User: Here is a DUF4054 domain-containing protein from Acinetobacter, with a nanobody designed against it.

Target: MNQESIMKVYEVGAFEKYEEGFHAFYRTLDKAKALRLCEKVQEHMLKIPKIDLSASDEEYKAHMEVCALTDKEFKNSTGVDLSLSDYANGFYEIQVHGFDLD

Starting nanobody: QVQLAESGGGLVQPGGSLRLSCSASGGDLRKYAMGWYRQAPGKQRELVASIDPYPDDNTNYADSVKGRFTISRDNVEKRVYLEMNNLKPEDTAVYYCNALNLSGRYWGQGTQVTVSS

Predicted starting complex, target first:
């Protein structure tokens, strides 16, 4: 068996730094594609508006509508279906991890 | 989904103390901004105390309760507390626990606090 037959898989995911660790949401054999997707996730996460406890029920519903539109834009741009608001808080870091498939 | 449950309400005399507790199932309270709201008869629901998501844990209080109420988070027991001291008849209300982050907002069913002679 030679080294050239070992395939590498790249996972894009969210690292939850306290207890749950890494949760992959995308896999590819193309490292450049994984890195570009990681950047796109980070870029679109910045579009999720902030909201706090003082928000009315109406304000919260409007926030969720913006989140849904942002997810739709992301899916249209990348082909990946992701709920960006799940990861846009301070508990997650978007990362790319590589693995050997043998 | 997160489900919240409040406990610790009751009847107390003016000047007395109570400690409310909020527990969660199906989630990690550390990831949420947590708040205690109250609603008195005929009034709108108001935020009385809040604590930012862990690890920041910054707290904020309504002016009417500053110095008397304390919100805290217990990461071992996965609970949020409201310590209420020097209670006044004006504090009589149903108290609700609320959890909020960018992707979810959840309410408890409430616990009654009555301050009366």
């Amino acid at each position: 068996m030679n080294q050239e037959s070992i395939m590498k898989v790249y996972e894009v995911g969210a690292f939850e730094k306290y207890e749950e660790g890494f949760h992959a949401f995308y896999r590819t054999l193309d490292k450049a594609k994984a890195l570009r997707l990681c950047e796109k996730v980070q870029e679109h996460m910045l579009k999720i508006p902030k909201i706090d406890l003082s928000a009315s029920d109406e304000e919260y519903k409007a926030h969720m509508e913006v989140c849904a539109l942002t997810d739709k834009e992301f899916k249209n741009s990348t082909g990946v279906d992701l709920s960006l608001s799940d990861y846009a808080n301070g508990f997650y870091e978007i990362q790319v991890h590589g693995f050997d498939l043998d | 989904q997160v489900q919240l449950a409040e406990s610790g309400g009751g009847l107390v005399q003016p000047g007395g103390s109570l400690r409310l507790s909020c527990s969660a199932s199906g989630g990690d309270l550390r990831k949420y901004a947590m708040g205690w709201y109250r609603q008195a008869p005929g009034k709108q629901r108001e935020l009385v105390a809040s604590i930012d998501p862990y690890p920041d844990d910054n707290t904020n209080y309504a002016d009417s309760v500053k110095g008397r109420f304390t919100i805290s988070r217990d990461n071992v027991e996965k609970r949020v507390y409201l310590e209420m001291n020097n209670l006044k008849p004006e504090d009589t209300a149903v108290y609700y626990c609320n959890a909020l982050n960018l992707s979810g907002r959840y309410w408890g069913q409430g616990t009654q606090v009555t301050v009366s002679s």

How does the nanobody sit?

Expert: Nothing here is measured; all structures and effects on binding are predictions. Numbering runs sequentially along each chain, without an antibody scheme.

In CDR1, R30 and K31 form salt bridges with the target's E19 and E16. CDR2 rests on target Y18. Binder A33, Y37 and L100 gather around target L53, while CDR3 also reaches target Y60, H63 and the stretch from S85 to N89.

User: Each step swaps binder residues in the incumbent, the best design so far. Does N101Y improve binding?

Expert: No, predicted binding is worse. In CDR3, N101 only grazes target I51, Y60 and N89. The tyrosine variant cannot be placed reliably, so the cause is unclear.

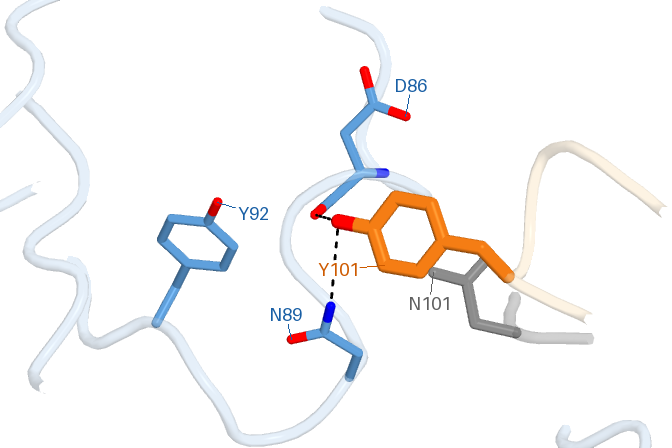
N101Y near target D86, N89 and Y92, with the old side chain gray, the new one orange and target residues blue. These views use one predicted model apiece and draw its polar contacts as dashes; the text counts only contacts that most of the models share.

User: Is binding preserved with A33L+G35N+L102M?

Expert: No, it is predicted to fall sharply. A33 and G35 are small CDR1 residues beside target L53, and L102 lies against target I48, K50, A88 and N89. Crowding is possible, but the pose is uncertain and no single swap can be blamed.

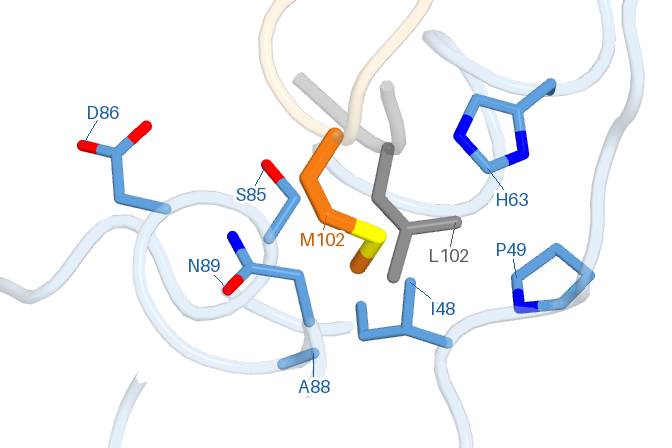
L102M, overlaid on the earlier pose, near target I48, H63, A88 and N89.

User: Evaluate G35M+S50I+N101V: better, worse or equivalent?

Expert: A far worse binder, by prediction. G35 and CDR2's S50 skim target L53, and both grow, while position 101 loses its polar amide. Space near L53 may be limited, though no dependable pose confirms it.

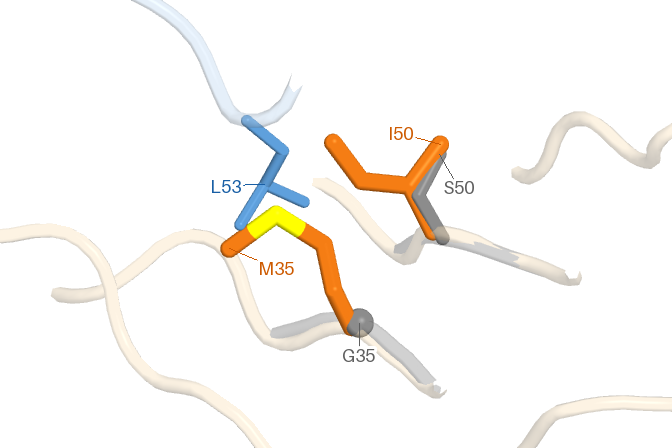
S50I and G35M, overlaid on the earlier pose, near target L53.

User: Does S103R give the target a stronger partner?

Expert: No, a weaker one in the model. S103 in CDR3 touches target S85. Arginine is much longer and positively charged, but its contacts in this design remain unresolved.

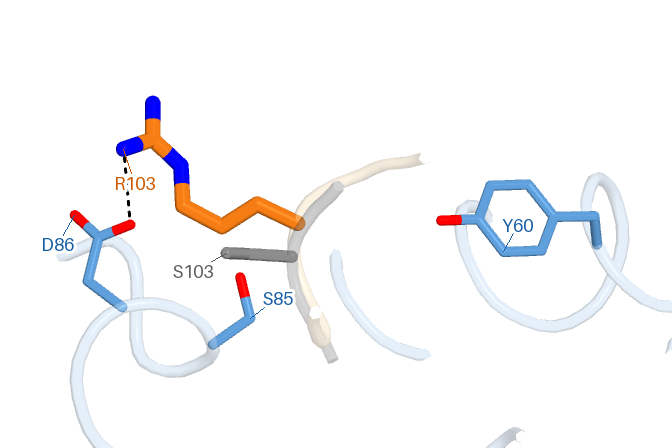
S103R near target Y60, S85 and D86.

User: Would you expect L102F to destabilise the complex?

Expert: Yes, it is predicted to be less stable. L102 fits among target I48, K50, A88 and N89, its backbone hydrogen-bonded to H63. A rigid ring may fit poorly there, but the variant's placement is doubtful.

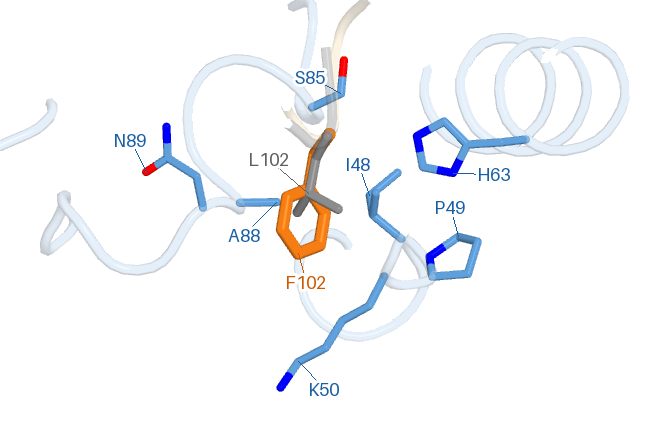
L102F near target I48, K50, H63, A88 and N89.

User: Does N98M make it bind better?

Expert: No, predicted binding stays about the same. At the base of CDR3, methionine turns a glancing contact with target L53 into real packing. Binder S103 gains hydrogen bonds to target S85 and D86, but L100 leaves target Y60 and R105 loses its bond to L53. These may cancel out, and the starting design stays.

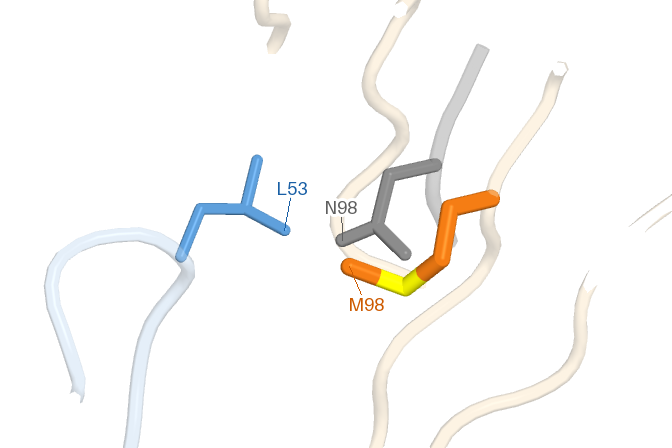
N98M beside target L53.

User: Does binding survive N98K+N101Y+L102N?

Expert: It is preserved and improved, the model predicts, so this becomes the incumbent. K98 lies along target L53 and hydrogen-bonds to its backbone. Y101, where asparagine made little contact, rests against target D86 and N89 and hydrogen-bonds to both. N102 gives up leucine's packing, keeps the backbone bond to H63, touches S85 and bonds to the backbone of A88. Binder R105 gains a salt bridge with target D57, while K31 loses its bridge with E16.

N101Y alone fared worse, so its effect seems to depend on its companions, and no one swap earns the credit.

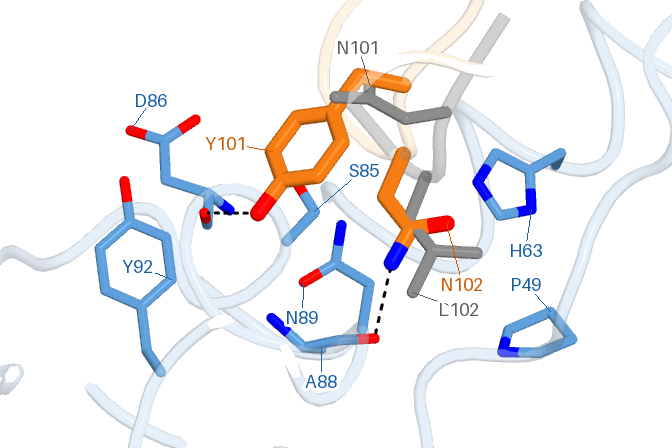
L102N and N101Y near target H63, S85, D86, A88 and N89.

User: How does R105H compare with the incumbent?

Expert: It is a worse binder in the prediction. Histidine still touches target Y60, but the backbone bond to it and the salt bridge with D57 are gone. Shorter and mostly neutral, it probably cannot replace arginine's reach and charge.

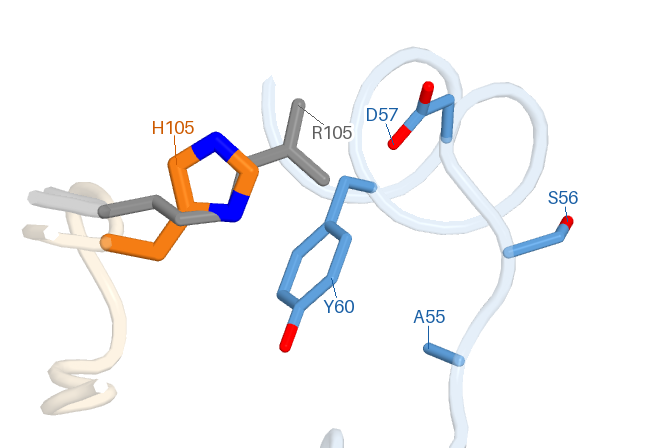
R105H near target D57 and Y60.

User: Is K98R a stronger partner?

Expert: No, it is predicted to be much weaker, with no trustworthy pose. The charge is unchanged, so shape may be the problem: slender lysine and methionine both fit against target L53, whereas arginine ends in a broad, flat group.

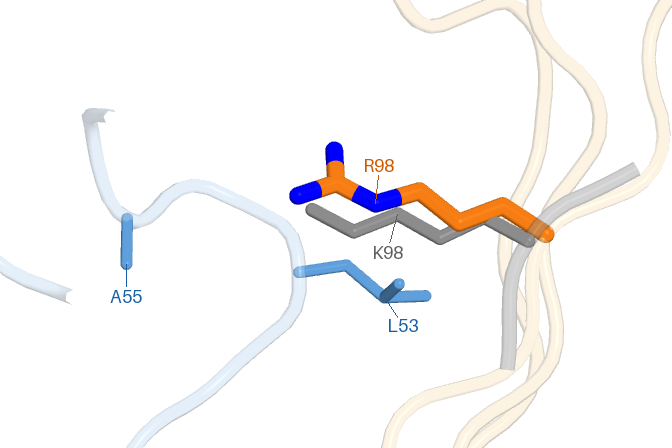
K98R near target L53 and A55.

User: Would Y101Q destabilise the complex?

Expert: No, computed stability stays about the same. Glutamine drops the ring's packing and the bond to target D86 but keeps a hydrogen bond to N89, while binder R30 gains contact with target F91. A neutral polar group may be enough here. The incumbent keeps Y101.

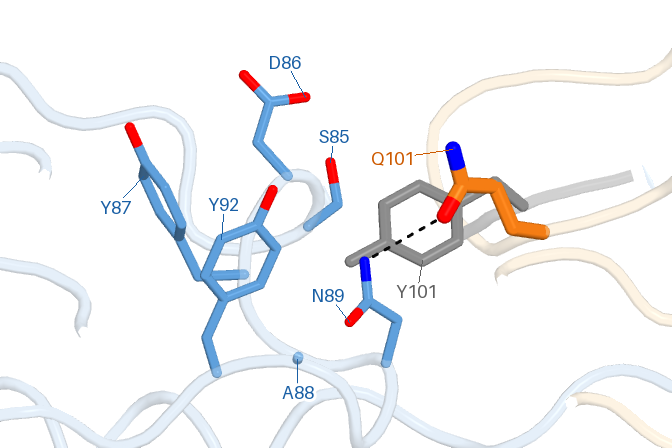
Y101Q near target D86, N89 and Y92.

User: Does A33V+G35D+K98R raise binding?

Expert: No, modelled binding is far worse, and the pose is unreliable. All three positions border target L53, and K98 bonds to its backbone. K98R was already very costly alone, so this says little about the other swaps.

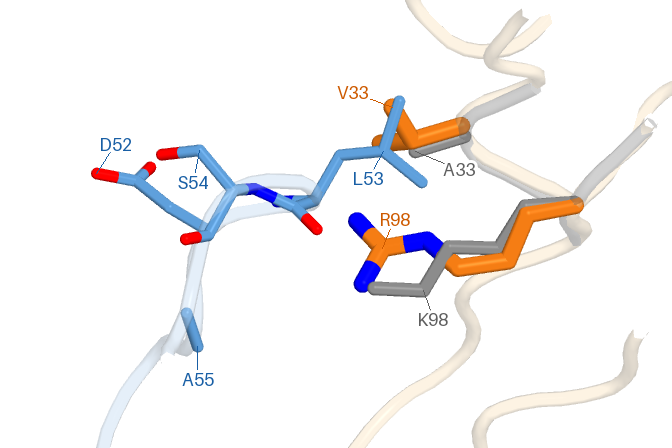
K98R and A33V, overlaid on the earlier pose, near target D52, L53 and S54.

User: Is binding preserved with S103R on the present incumbent?

Expert: Preserved and improved, by prediction, and the swap is carried forward. Serine touched target S85 and hydrogen-bonded to D86. Arginine extends across M64, C67 and S85, forms a salt bridge with D86, and hydrogen-bonds to S85 and, through its backbone, Y60. Binder Y101 trades its N89 contacts for bonds to the backbone of target Y87 and A88.

The same swap hurt the starting design. Presumably the changes at 98, 101 and 102 now position the loop to accommodate it.

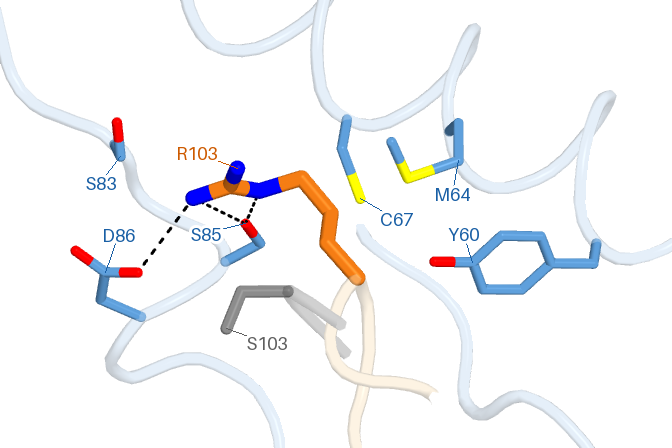
S103R near target Y60, M64, C67, S85 and D86.

User: Evaluate Y54D.

Expert: A worse binder, says the model. In CDR2, Y54 lies against target Y18; aspartate offers a hydrogen bond instead. Binder K31 regains its bridge with target E16, but Y101 loses its bonds to Y87 and A88, and L100 leaves Y60. Aromatic packing probably suits this acidic region better than more negative charge.

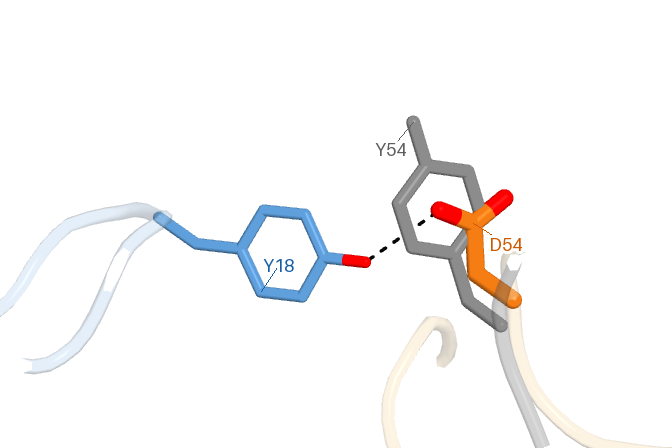
Y54D beside target Y18.

User: Does Y101K give the target a stronger partner?

Expert: No, a weaker one is predicted. Tyrosine touches target D86 and G90 and bonds to the backbone of Y87 and A88; lysine merely brushes I51 and Y60. Binder R103 also exchanges its D86 salt bridge for one with D71 and loses C67. Unlike glutamine earlier, lysine has no hold on the target's 86–89 stretch, which may explain the difference.

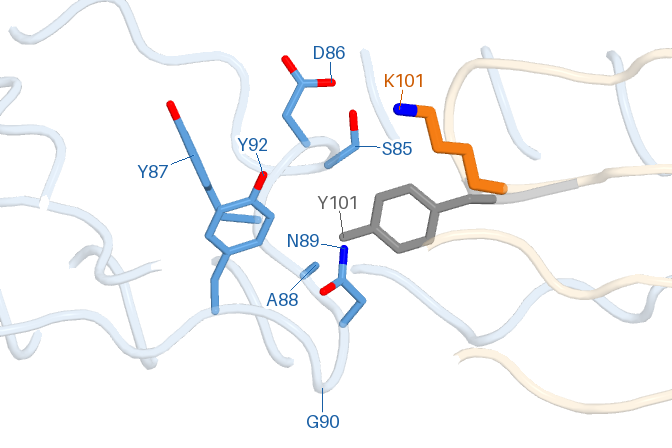
Y101K near target D86, Y87, A88 and G90.

User: Would you expect M34L to destabilise the complex?

Expert: No, the model expects a more stable complex, making this the new incumbent. Either residue at this CDR1 position hardly meets target L53, so direct contact does not explain the gain. Binder D28 adds contact with target E19 and a backbone bond to E20, and K31 settles against Y92. Leucine may act indirectly by adjusting CDR1.

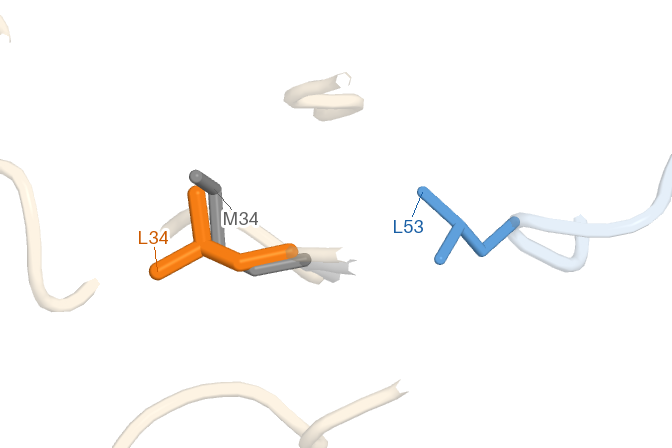
M34L near target L53.

User: Does D28V+G35N+Y54A bind better?

Expert: No, predicted binding drops steeply. Valine removes a negative charge near target E16 and E19, but D28 also nestles against E19, E20 and F91. Meanwhile, position 35 grows beside L53 and position 54 loses the ring that meets Y18. With no reliable placement, their shares are unknown.

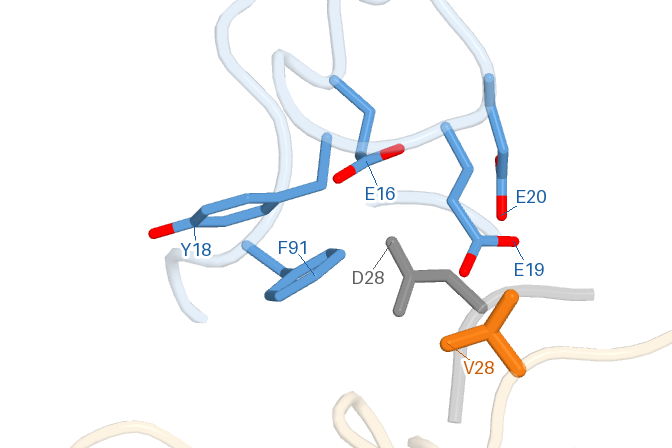
D28V, overlaid on the earlier pose, near target E16, E19, E20 and F91.

User: Is binding preserved with Y101F+N102L+R105K?

Expert: No, it is greatly reduced in the prediction, and the pose is unclear. The swaps remove Y101's hydroxyl near target Y87 and A88, remove N102's amide near S85, A88 and N89, and shorten the residue bridging to D57. Lost polar contacts are a plausible collective cause.

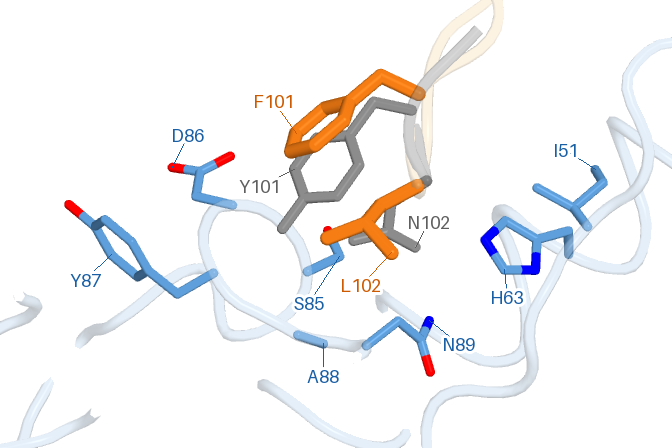
N102L and Y101F, overlaid on the earlier pose, near target S85, Y87, A88 and N89.

User: Is R105F better, worse or equivalent?

Expert: Far worse, as modelled, with no settled pose. Phenylalanine could in principle lie against target Y60, but cannot form a salt bridge with D57. Like histidine, it suggests that a ring is no substitute for this arginine.

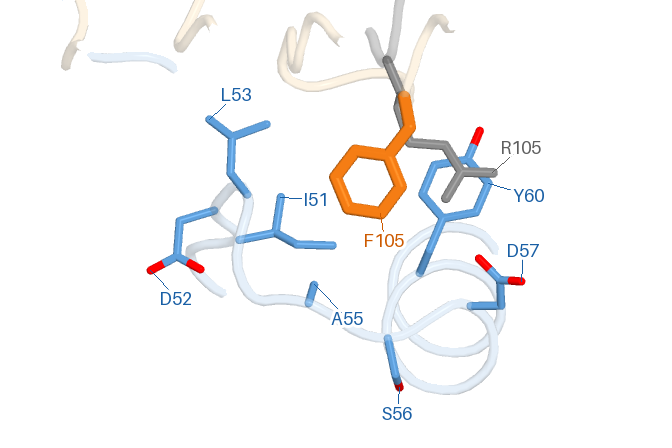
R105F near target D57 and Y60.

User: Is K31Y a stronger partner?

Expert: No, a much weaker one by prediction. K31 touches target F91 and Y92 and hydrogen-bonds to Y92. Tyrosine keeps F91 and bonds to E16, but loses Y92, while binder D28 moves off E19. Binder P53 and P55 gain contact with F91, yet a shifted CDR1 and less positive charge near the glutamates probably cost more.

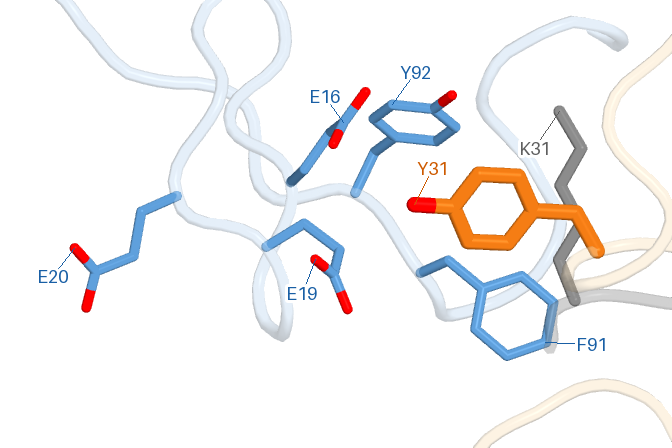
K31Y near target E16, E19, F91 and Y92.

User: Which design is best overall?

Expert: The one carrying M34L+N98K+N101Y+L102N+S103R. It is predicted to bind far better than the start, with moderate confidence in its interface.

Final nanobody: QVQLAESGGGLVQPGGSLRLSCSASGGDLRKYALGWYRQAPGKQRELVASIDPYPDDNTNYADSVKGRFTISRDNVEKRVYLEMNNLKPEDTAVYYCKALYNRGRYWGQGTQVTVSS

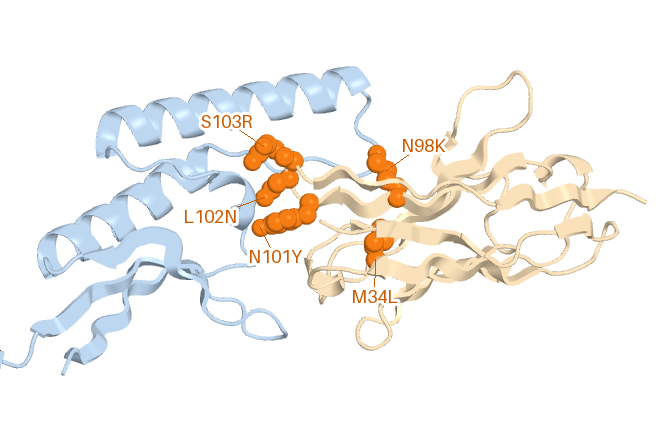
The final complex, with the target pale blue, the binder pale orange and side chains that differ from the start as orange spheres.

User: What does this target want from a binder?

Expert: The predictions favor an interface built mainly on CDR3. Around target L53, they favor slender K98, hydrophobic L100 and the hydrogen bond from framework Y37. The target's 85–89 stretch suits neutral hydrogen-bonding residues: tyrosine at 101, where glutamine was comparable when tried, and asparagine at 102. Arginines at 103 and 105 pair with target D86 and D57 while lying against nearby helices, though R103 helps only after the loop's other swaps.

Outside CDR3, they favor positive R30 and framework K78 by target E19, K31 against F91 and Y92, aromatic Y54 against Y18, and leucine at 34.

They disfavor arginine at 98, lysine at 101, rings at 31 and 105, aspartate at 54 and, in the starting loop, phenylalanine at 102. Larger residues at 33, 35 and 50 also look risky, although they appear only in combined swaps.